The target is a DUF2691 family protein from Planococcus: MYKGISFELPNGYGSYLKDIFQPINVLDFDWDITNIEAYASSDSSHVNDLFPPNKEHIQGSKLQEIIETKQAYLIFVELRAFQGPITSHPKTYKEFMASDCQLILLLADSIYTTIYCKDQQMLHSLYENARNLGFQKLVYLSEQNDSRNRLSVW

The starting binder is a nanobody, numbered sequentially along its chain: QLQLQESGPGLVKPSETLSLTCTVSGGYIGTRVFYWGWIRQPPGKGLEWIGHINIFGDANYNPSLENRVTISVDTSKNQFSLKLSSVTAADTAVYYCARLIIFPGLPSVLRESYRGQGTLVTVSS

This is the structural model for those sequences.
Amino acid sequence: MYKGISFELPNGYGSYLKDIFQPINVLDFDWDITNIEAYASSDSSHVNDLFPPNKEHIQGSKLQEIIETKQAYLIFVELRAFQGPITSHPKTYKEFMASDCQLILLLADSIYTTIYCKDQQMLHSLYENARNLGFQKLVYLSEQNDSRNRLSVW
Amino acid sequence: QLQLQESGPGLVKPSETLSLTCTVSGGYIGTRVFYWGWIRQPPGKGLEWIGHINIFGDANYNPSLENRVTISVDTSKNQFSLKLSSVTAADTAVYYCARLIIFPGLPSVLRESYRGQGTLVTVSS
């Protein structure tokens, strides 16, 4: 039984959220969006916020639209997926497992990416997708190699 | 929320060294993607970029000041600092510390993401 996966992204512009989430249907979830610092380039000299400012929750349809952005620069991203109403904001692994949250993506420093996921088939699909994309330092997370308590990008 | 707070003497004598510290709270200074910088505003004038540094020691300074300025980072204290030597009355200004992002691109884009409230430093006998 695995807790999640971790891997490293290149430090640059790209469509990495779309790439990461390719094996799942983001439309199946409502999303808690907290502690996000990510930008979209509209041309070579202008950047805008990638996610709507001052919002904590978005529908999967909005996330689908956001991840289609071709030139995004991700610095910090916290995404929490819920199949029902969002009633919690799990900040620890124990809280995550006790909550209705199904998946947490944590991306820090434009590079360090961790995904916690309850569904083992979905987690395997995320792993195989990351492997096929060639993301660096890809590993499964288990009780033996992951002592992380706080689920935060800082 | 990330917060930046300037500290240091508000009065510095001519020819001495102006020394300021920026304390960062609500976030870790040791992140690799950000630059930590200093900006000043002399009375009645616009903002002037002084310089910035990352945690790897990659520093860039305003050419008009580069022979007198040093910026350093202390990750153990979550602080970064400014030293400006041989000050004159022209160095009287409100000094701000800031977190900066340099977006990789052509051309590169520099964006201030957080700024402190500022501290007035007066150079006077």
């Amino acid at each position: 039984m695995y807790k999640g996966i971790s891997f490293e992204l290149p430090n640059g512009y790209g469509s990495y959220l779309k790439d990461i989430f390719q094996p799942i249907n983001v439309l199946d979830f409502d999303w808690d969006i907290t502690n996000i610092e990510a930008y979209a380039s509209s041309d070579s000299s202008h950047v805008n916020d990638l996610f709507p400012p001052n919002k904590e929750h978005i529908q999967g349809s909005k996330l689908q639209e956001i991840i289609e952005t071709k030139q995004a620069y991700l610095i910090f991203v916290e995404l929490r997926a819920f199949q029902g109403p969002i009633t919690s904001h799990p900040k620890t692994y124990k809280e995550f497992m006790a909550s209705d949250c199904q998946l947490i993506l944590l991306l820090a420093d434009s590079i360090y990416t961790t995904i916690y996921c309850k569904d083992q088939q979905m987690l395997h699909s995320l792993y195989e997708n990351a492997r096929n994309l060639g993301f660096q330092k890809l590993v499964y997370l288990s009780e033996q190699n992951d002592s992380r308590n706080r689920l935060s990008v800082w | 929320q990330l917060q930046l707070q300037e500290s240091g003497p508000g009065l510095v004598k001519p020819s001495e060294t102006l020394s300021l510290t920026c304390t960062v709270s609500g976030g870790y200074i040791g992140t690799r993607v950000f630059y930590w910088g200093w900006i000043r505003q002399p009375p009645g004038k616009g903002l002037e970029w002084i310089g910035h540094i990352n945690i790897f020691g990659d520093a860039n300074y305003n050419p008009s000041l580069e022979n007198r300025v040093t910026i350093s980072v202390d990750t153990s204290k979550n602080q970064f600092s400014l030293k400006l030597s041989s000050v004159t009355a022209a160095d009287t200004a409100v000094y701000y510390c800031a977190r900066l992002i340099i977006f990789p691109g052509l051309p590169s884009v520099l964006r201030e993401s957080y700024r402190g409230q500022g501290t007035l430093v007066t150079v006077s006998s």

Every structure and every effect on binding below is a computer prediction, and none has been measured.

What's the effect of I102E+R111K+S113T on binding? All three sit in the binder's CDR3 loop, where R111 rests against target V47, S113 grazes target E37, and I102 has no consistent partner.

Prediction: Positive. K111 now brushes the target's S44 to V47 stretch, while E102 and T113 lightly touch target Y73 and Y39, respectively. Threonine's extra methyl may suit that aromatic neighbor, but this mutant alone cannot assign credit. All three mutations enter the baseline, the best design so far.

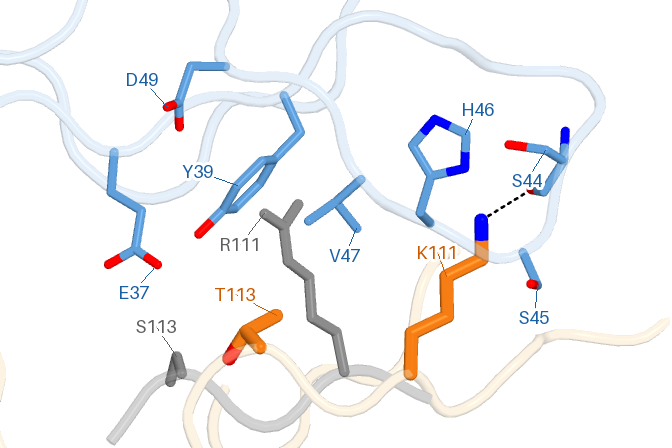
R111K and S113T near target E37, Y39 and S44 to V47, with old side chains gray, new ones orange and target residues blue. Here and below, any dashes link polar atoms that lie close in one sampled model; some don't hold up in repeat predictions, and the text doesn't count them.

Does P104H make a better binder, a worse one, or an equivalent one? This CDR3 proline nestles against target G12, Y13 and Y73.

Prediction: A far worse binder, with no reliable placement on the target. Proline's compact ring restricts the backbone, so histidine probably changes both the loop's shape and its fit. The baseline stays.

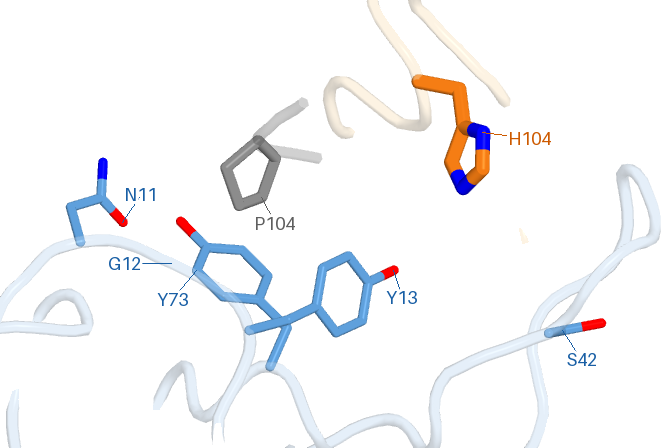
P104H laid onto the earlier pose, beside target G12, Y13 and Y73.

Does binding drop with T31S+P104G+E112F? In CDR1, T31 leans on target F76. In CDR3, P104 meets target G12, Y13 and Y73, and E112 has no lasting contact.

Prediction: Yes, it drops sharply, and no convincing complex emerges. Swapping rigid proline for flexible glycine is a plausible cause, though either accompanying mutation could contribute.

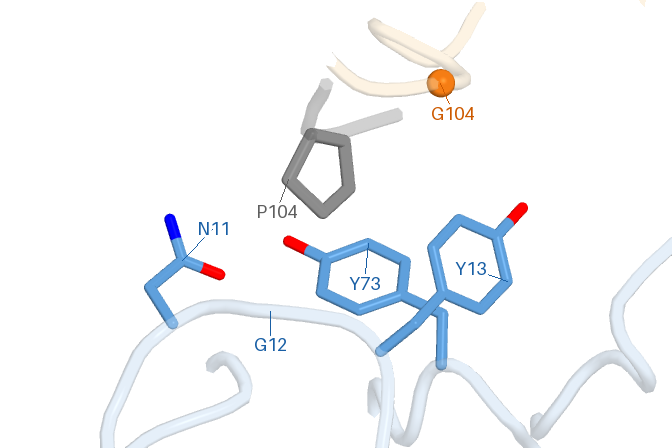
P104G superimposed on the earlier pose, with target N11, G12, Y13 and Y73.

Would Y28E+R32Y+V33N be preferred over the baseline for engaging the target? These are CDR1 positions: Y28 skims target W154, while R32 and V33 lie against target D109.

Prediction: No, the baseline binds better. E28 still skims W154, and Y32 contacts target F76, D109 and W154 and hydrogen bonds to the backbone of target V153. However, N33 has no regular partner, and binder T31 leaves target F76. Those losses, or the added negative charge near an acidic target residue, may outweigh what tyrosine gains.

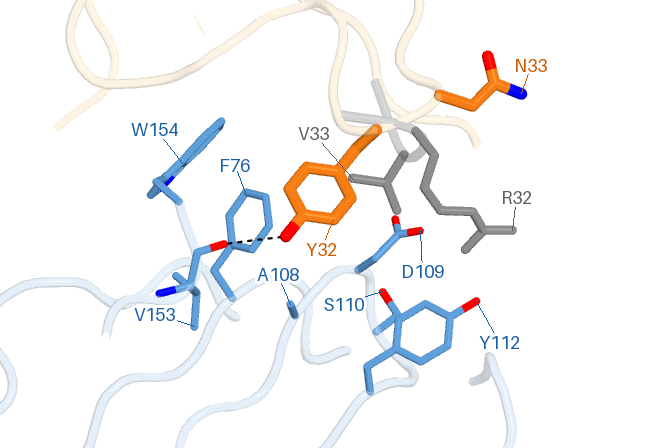
R32Y and V33N with target F76, D109, V153 and W154.

Would R32N alone strengthen the binder's grip? The CDR1 arginine it replaces sits against target D109.

Prediction: No, it weakens the grip greatly, leaving no dependable bound arrangement. Asparagine is shorter and uncharged. Both replacements tried here remove the positive charge, which suggests that a long, basic side chain suits the neighborhood of D109.

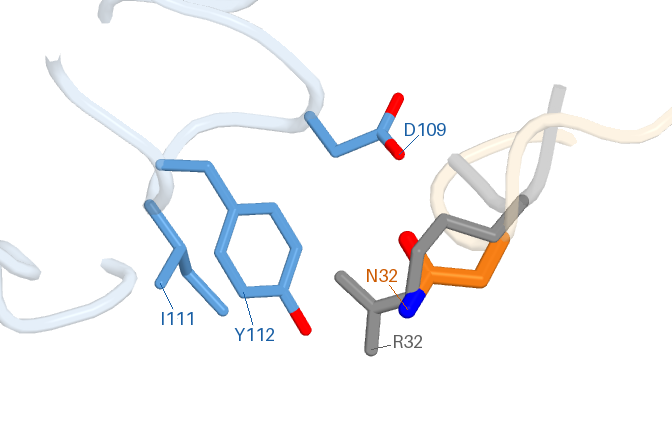
R32N beside target D109, I111 and Y112.

What does T31V do to binding? The baseline's CDR1 threonine touches the aromatic target residue F76.

Prediction: Positive. V31 keeps F76 and also reaches target W154. Elsewhere, binder R32 forms a salt bridge with target D109 as binder V33 lets go of it, and binder T113 settles onto target V47. Valine has threonine's branched shape with a methyl in place of the hydroxyl, likely a better match for two aromatic rings. T31V joins the baseline.

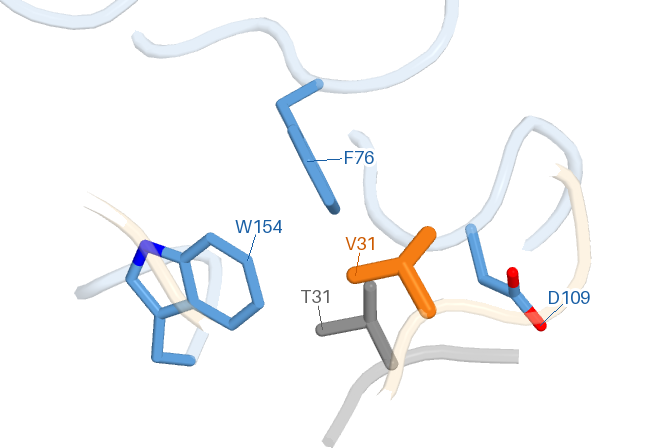
T31V with target F76, D109 and W154.

Is P104I better, worse or equivalent? The binder's proline still lies against target G12, Y13 and Y73.

Prediction: Much worse, and the mutant cannot be placed with confidence. Isoleucine is nonpolar, so a greasy side chain is apparently not enough. Together with the histidine and glycine mutants, this points to a need for proline's particular geometry.

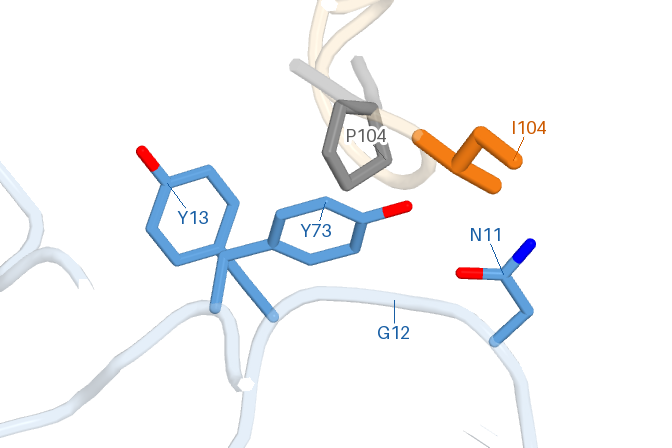
P104I among target N11, G12, Y13 and Y73.

Does binding fall with Y28L+R99N+T113A? CDR1's Y28 now rests on target W154. In CDR3, R99 makes a salt bridge to target E37 and a hydrogen bond to target Y39, and T113 contacts target V47.

Prediction: Yes, it falls steeply, with no trustworthy complex to inspect. Asparagine lacks the charge and reach to replace R99's salt bridge, making it a natural suspect. Two other contacting side chains shrink as well, so the blame cannot be separated.

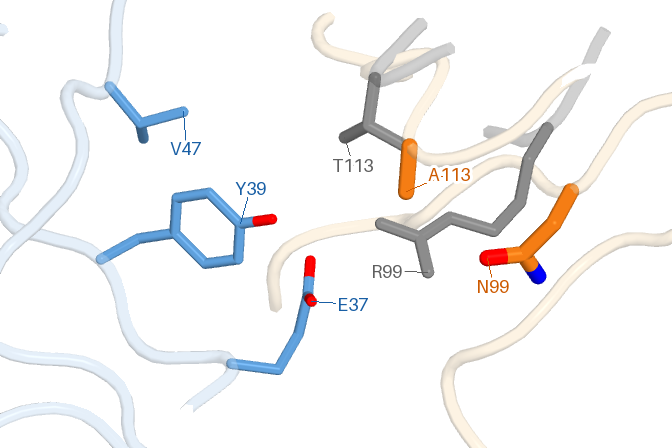
R99N and T113A near target E37, Y39 and V47.

Would P107S be favored over the baseline? This second CDR3 proline makes no sustained contact with the target.

Prediction: Yes, it binds better. S107 also stays off the target, but other binder residues shift: I101 gains target V47, and F103 gains target A40 and S41. Meanwhile, V31 loses target W154, and P104 loses its packing against target G12 and Y13. No direct contact explains the gain, though a freer backbone may let CDR3 seat itself better. P107S is carried forward.

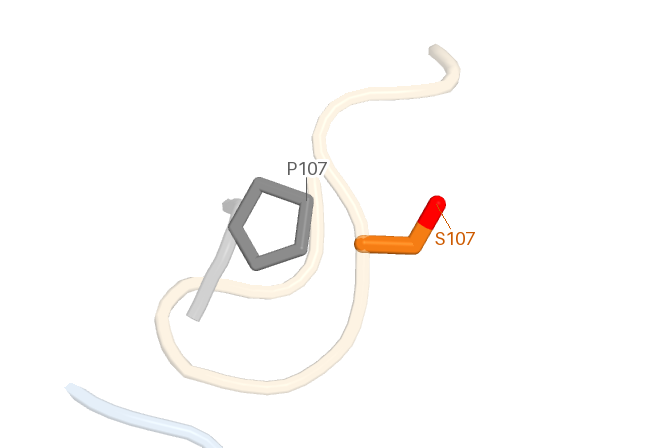
P107S with the old binder laid onto the new pose and no target residue near enough to draw.

Would V33A+N60K+E112R tighten the binder's hold? In this baseline, CDR1's V33 touches target I75, and CDR2's N60 has no stable contact. CDR3's E112 pairs backbone to backbone with target S45 and V47, and both touches and hydrogen bonds to target H46.

Prediction: No, it loosens the hold. A33 contacts target Y73 and I75, but R112 disengages. Binder R99 also loses its hydrogen bond to target Y39, while I101 and F103 slip off target V47 and A40, respectively. The charge reversal at 112 may unseat this part of CDR3, although it is not tested alone.

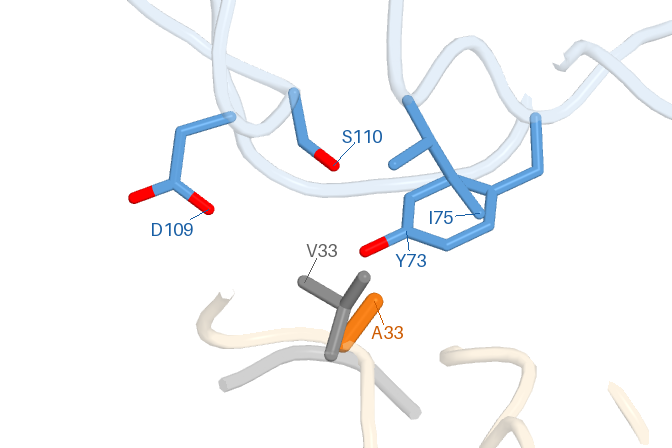
V33A with target Y73, I75, D109 and S110.

How does V31S affect binding? The CDR1 valine sits on target F76.

Prediction: Negative. S31 trades that contact for a hydrogen bond to target D109, and binder R32 loses its bond to the D109 backbone. Valine has now outperformed both threonine and serine, suggesting that nonpolar contact with F76 is worth more here than a hydroxyl.

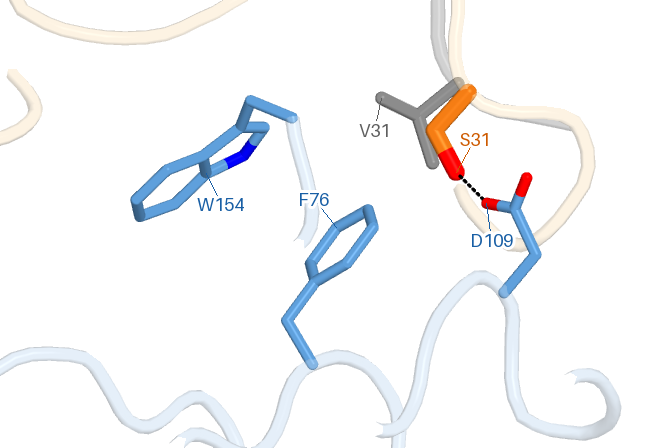
V31S beside target F76, D109 and W154.

How does F103I compare: better, worse or equivalent? This CDR3 phenylalanine lies among target Y13, Y39, A40, S41, V47 and Y73.

Prediction: Far worse. I103 retains only Y13 and Y73. The damage spreads along the binder, with I101 leaving target V47, K111 losing its bond to the backbone of target S42, and E112 unpairing from target S45. The broad ring seems to bridge parts of the target that isoleucine cannot span.

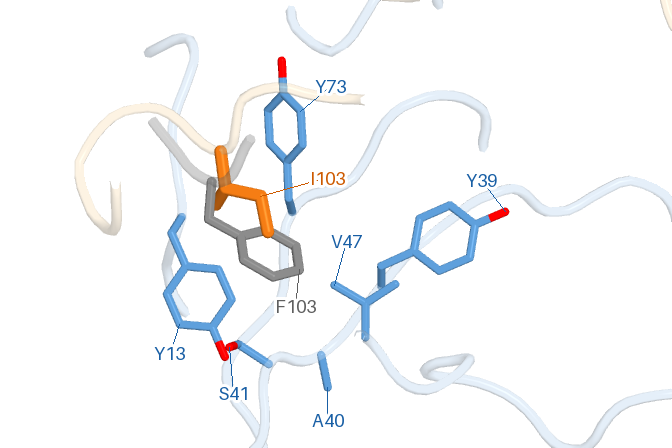
F103I among target Y13, Y39, A40, S41, V47 and Y73.

Does binding drop with T113S? This restores the starting CDR3 residue at a position where threonine now presses against target Y39 and V47.

Prediction: Yes, it drops a long way. Serine only grazes Y39. Binder I101 loses target V47, and binder R32 and P104 lose hydrogen bonds to the backbones of target D109 and Y13, respectively. A single methyl group appears to support packing that steadies the wider interface, which hints that S113T contributed to the first mutant's gain.

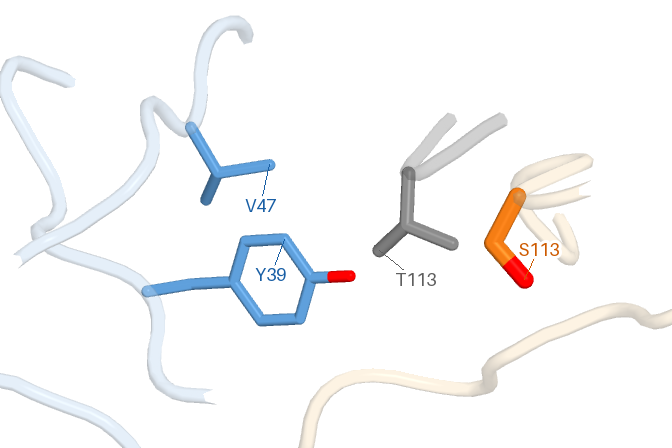
T113S next to target Y39 and V47.

Would L106A be preferred to the baseline? The leucine, in CDR3, lies against target Y13.

Prediction: No, the baseline binds far better. Alanine loses the contact, binder I101 leaves target V47, and binder F103 leaves target A40 and S41. Binder Y28 regains target W154, and P104 again rests on target G12 and Y13, but these evidently do not compensate. Leucine's reach probably helps keep CDR3 in the arrangement that appears with P107S.

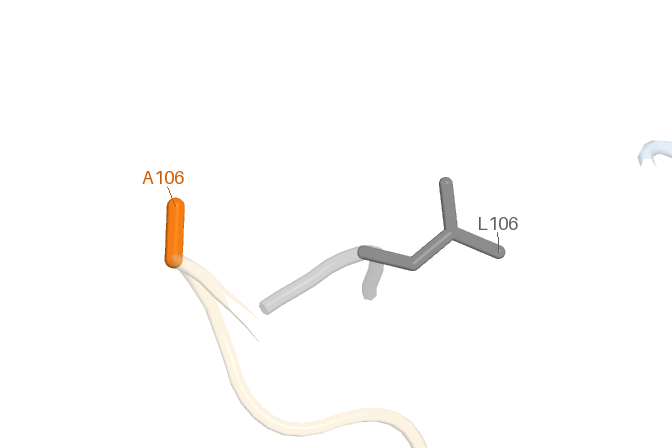
L106A with the old binder overlaid on the new pose and no target residue within drawing range.

Would E102G+K111R+T113S strengthen the grip? Within CDR3, E102 only brushes target Y73, and T113 rests on target Y39 and V47. K111 hydrogen bonds to the backbone of target S42 and S44 while lying along S45 and V47.

Prediction: No, it weakens the grip severely, and no credible binding mode appears. T113S is very damaging by itself and could account for this, so the mutant says little about the other two mutations.

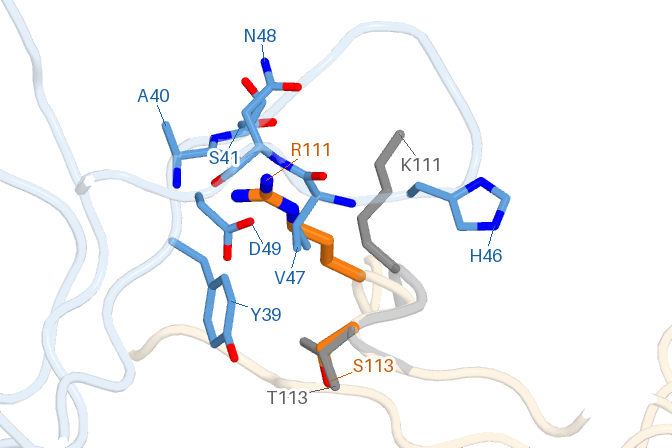
K111R and T113S laid onto the earlier pose, near target Y39, S41, H46 and V47.

What's the effect of F103T on binding? The binder's ring reaches from target Y13 and Y73 across to Y39, A40, S41 and V47.

Prediction: Strongly negative, with no well-defined position on the target. Threonine is small and partly polar. Since nonpolar isoleucine also fares badly, the site likely calls for the size and flat face of an aromatic ring.

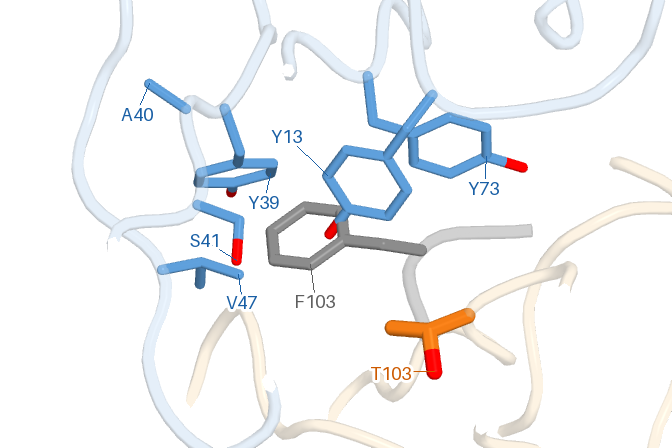
F103T with target Y13, Y39, A40, S41, V47 and Y73.

Is P104H+L106N+E112S a better, worse or equivalent binder? In CDR3, P104 now touches target N11 and Y73 and shares a backbone hydrogen bond with target Y13. L106 leans on that same tyrosine, and E112 holds target S45, H46 and V47.

Prediction: A much worse binder, whose placement is too uncertain to read contacts from. P104H is already costly alone in an earlier baseline. Making position 106 polar and shortening 112 may add to the harm, but their shares are unknown.

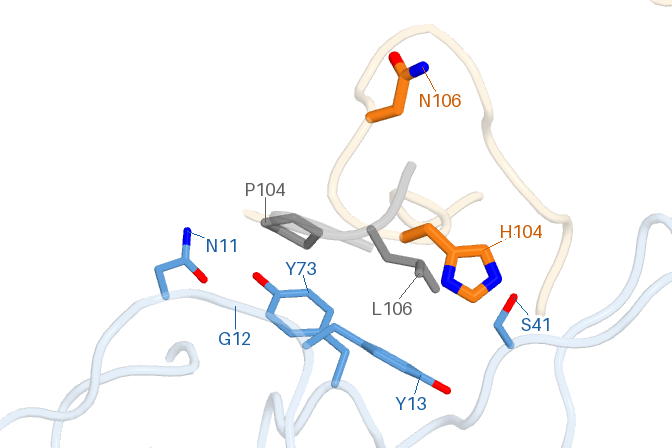
P104H and L106N overlaid on the earlier pose, with target N11, Y13, S41 and Y73.

The best design overall carries T31V+I102E+P107S+R111K+S113T: QLQLQESGPGLVKPSETLSLTCTVSGGYIGVRVFYWGWIRQPPGKGLEWIGHINIFGDANYNPSLENRVTISVDTSKNQFSLKLSSVTAADTAVYYCARLIEFPGLSSVLKETYRGQGTLVTVSS

It is predicted to bind far better than the starting nanobody, with moderate confidence in the modelled interface.

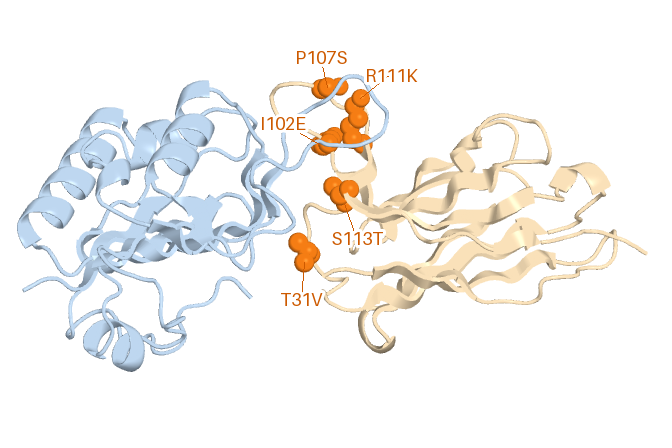
The whole final complex, with the target pale blue, the binder pale orange and side chains that differ from the start as orange spheres.

The predictions favor a binder whose CDR3 does most of the work. They call for an aromatic F103 among the target's tyrosines, proline at 104, a leucine at 106 that reaches target Y13, and threonine at 113 alongside I101 on target Y39 and V47. Serine is preferred to proline at 107, apparently for its effect on loop shape. Around this core, binder R99 pairs with target E37, while K111 and E112 hydrogen bond to the target's S42 to V47 loop, though these three are only ever changed alongside other residues. In CDR1, the predictions favor nonpolar valine at 31 against target F76 and a positive arginine at 32 beside target D109.

They argue against shrinking the side chains at 103, 106 or 113, replacing P104, removing R32's charge, or putting a hydroxyl at 31. They also caution against judging a mutation by a new hydrogen bond, since mutants that gain one while giving up existing packing are still computed to bind worse.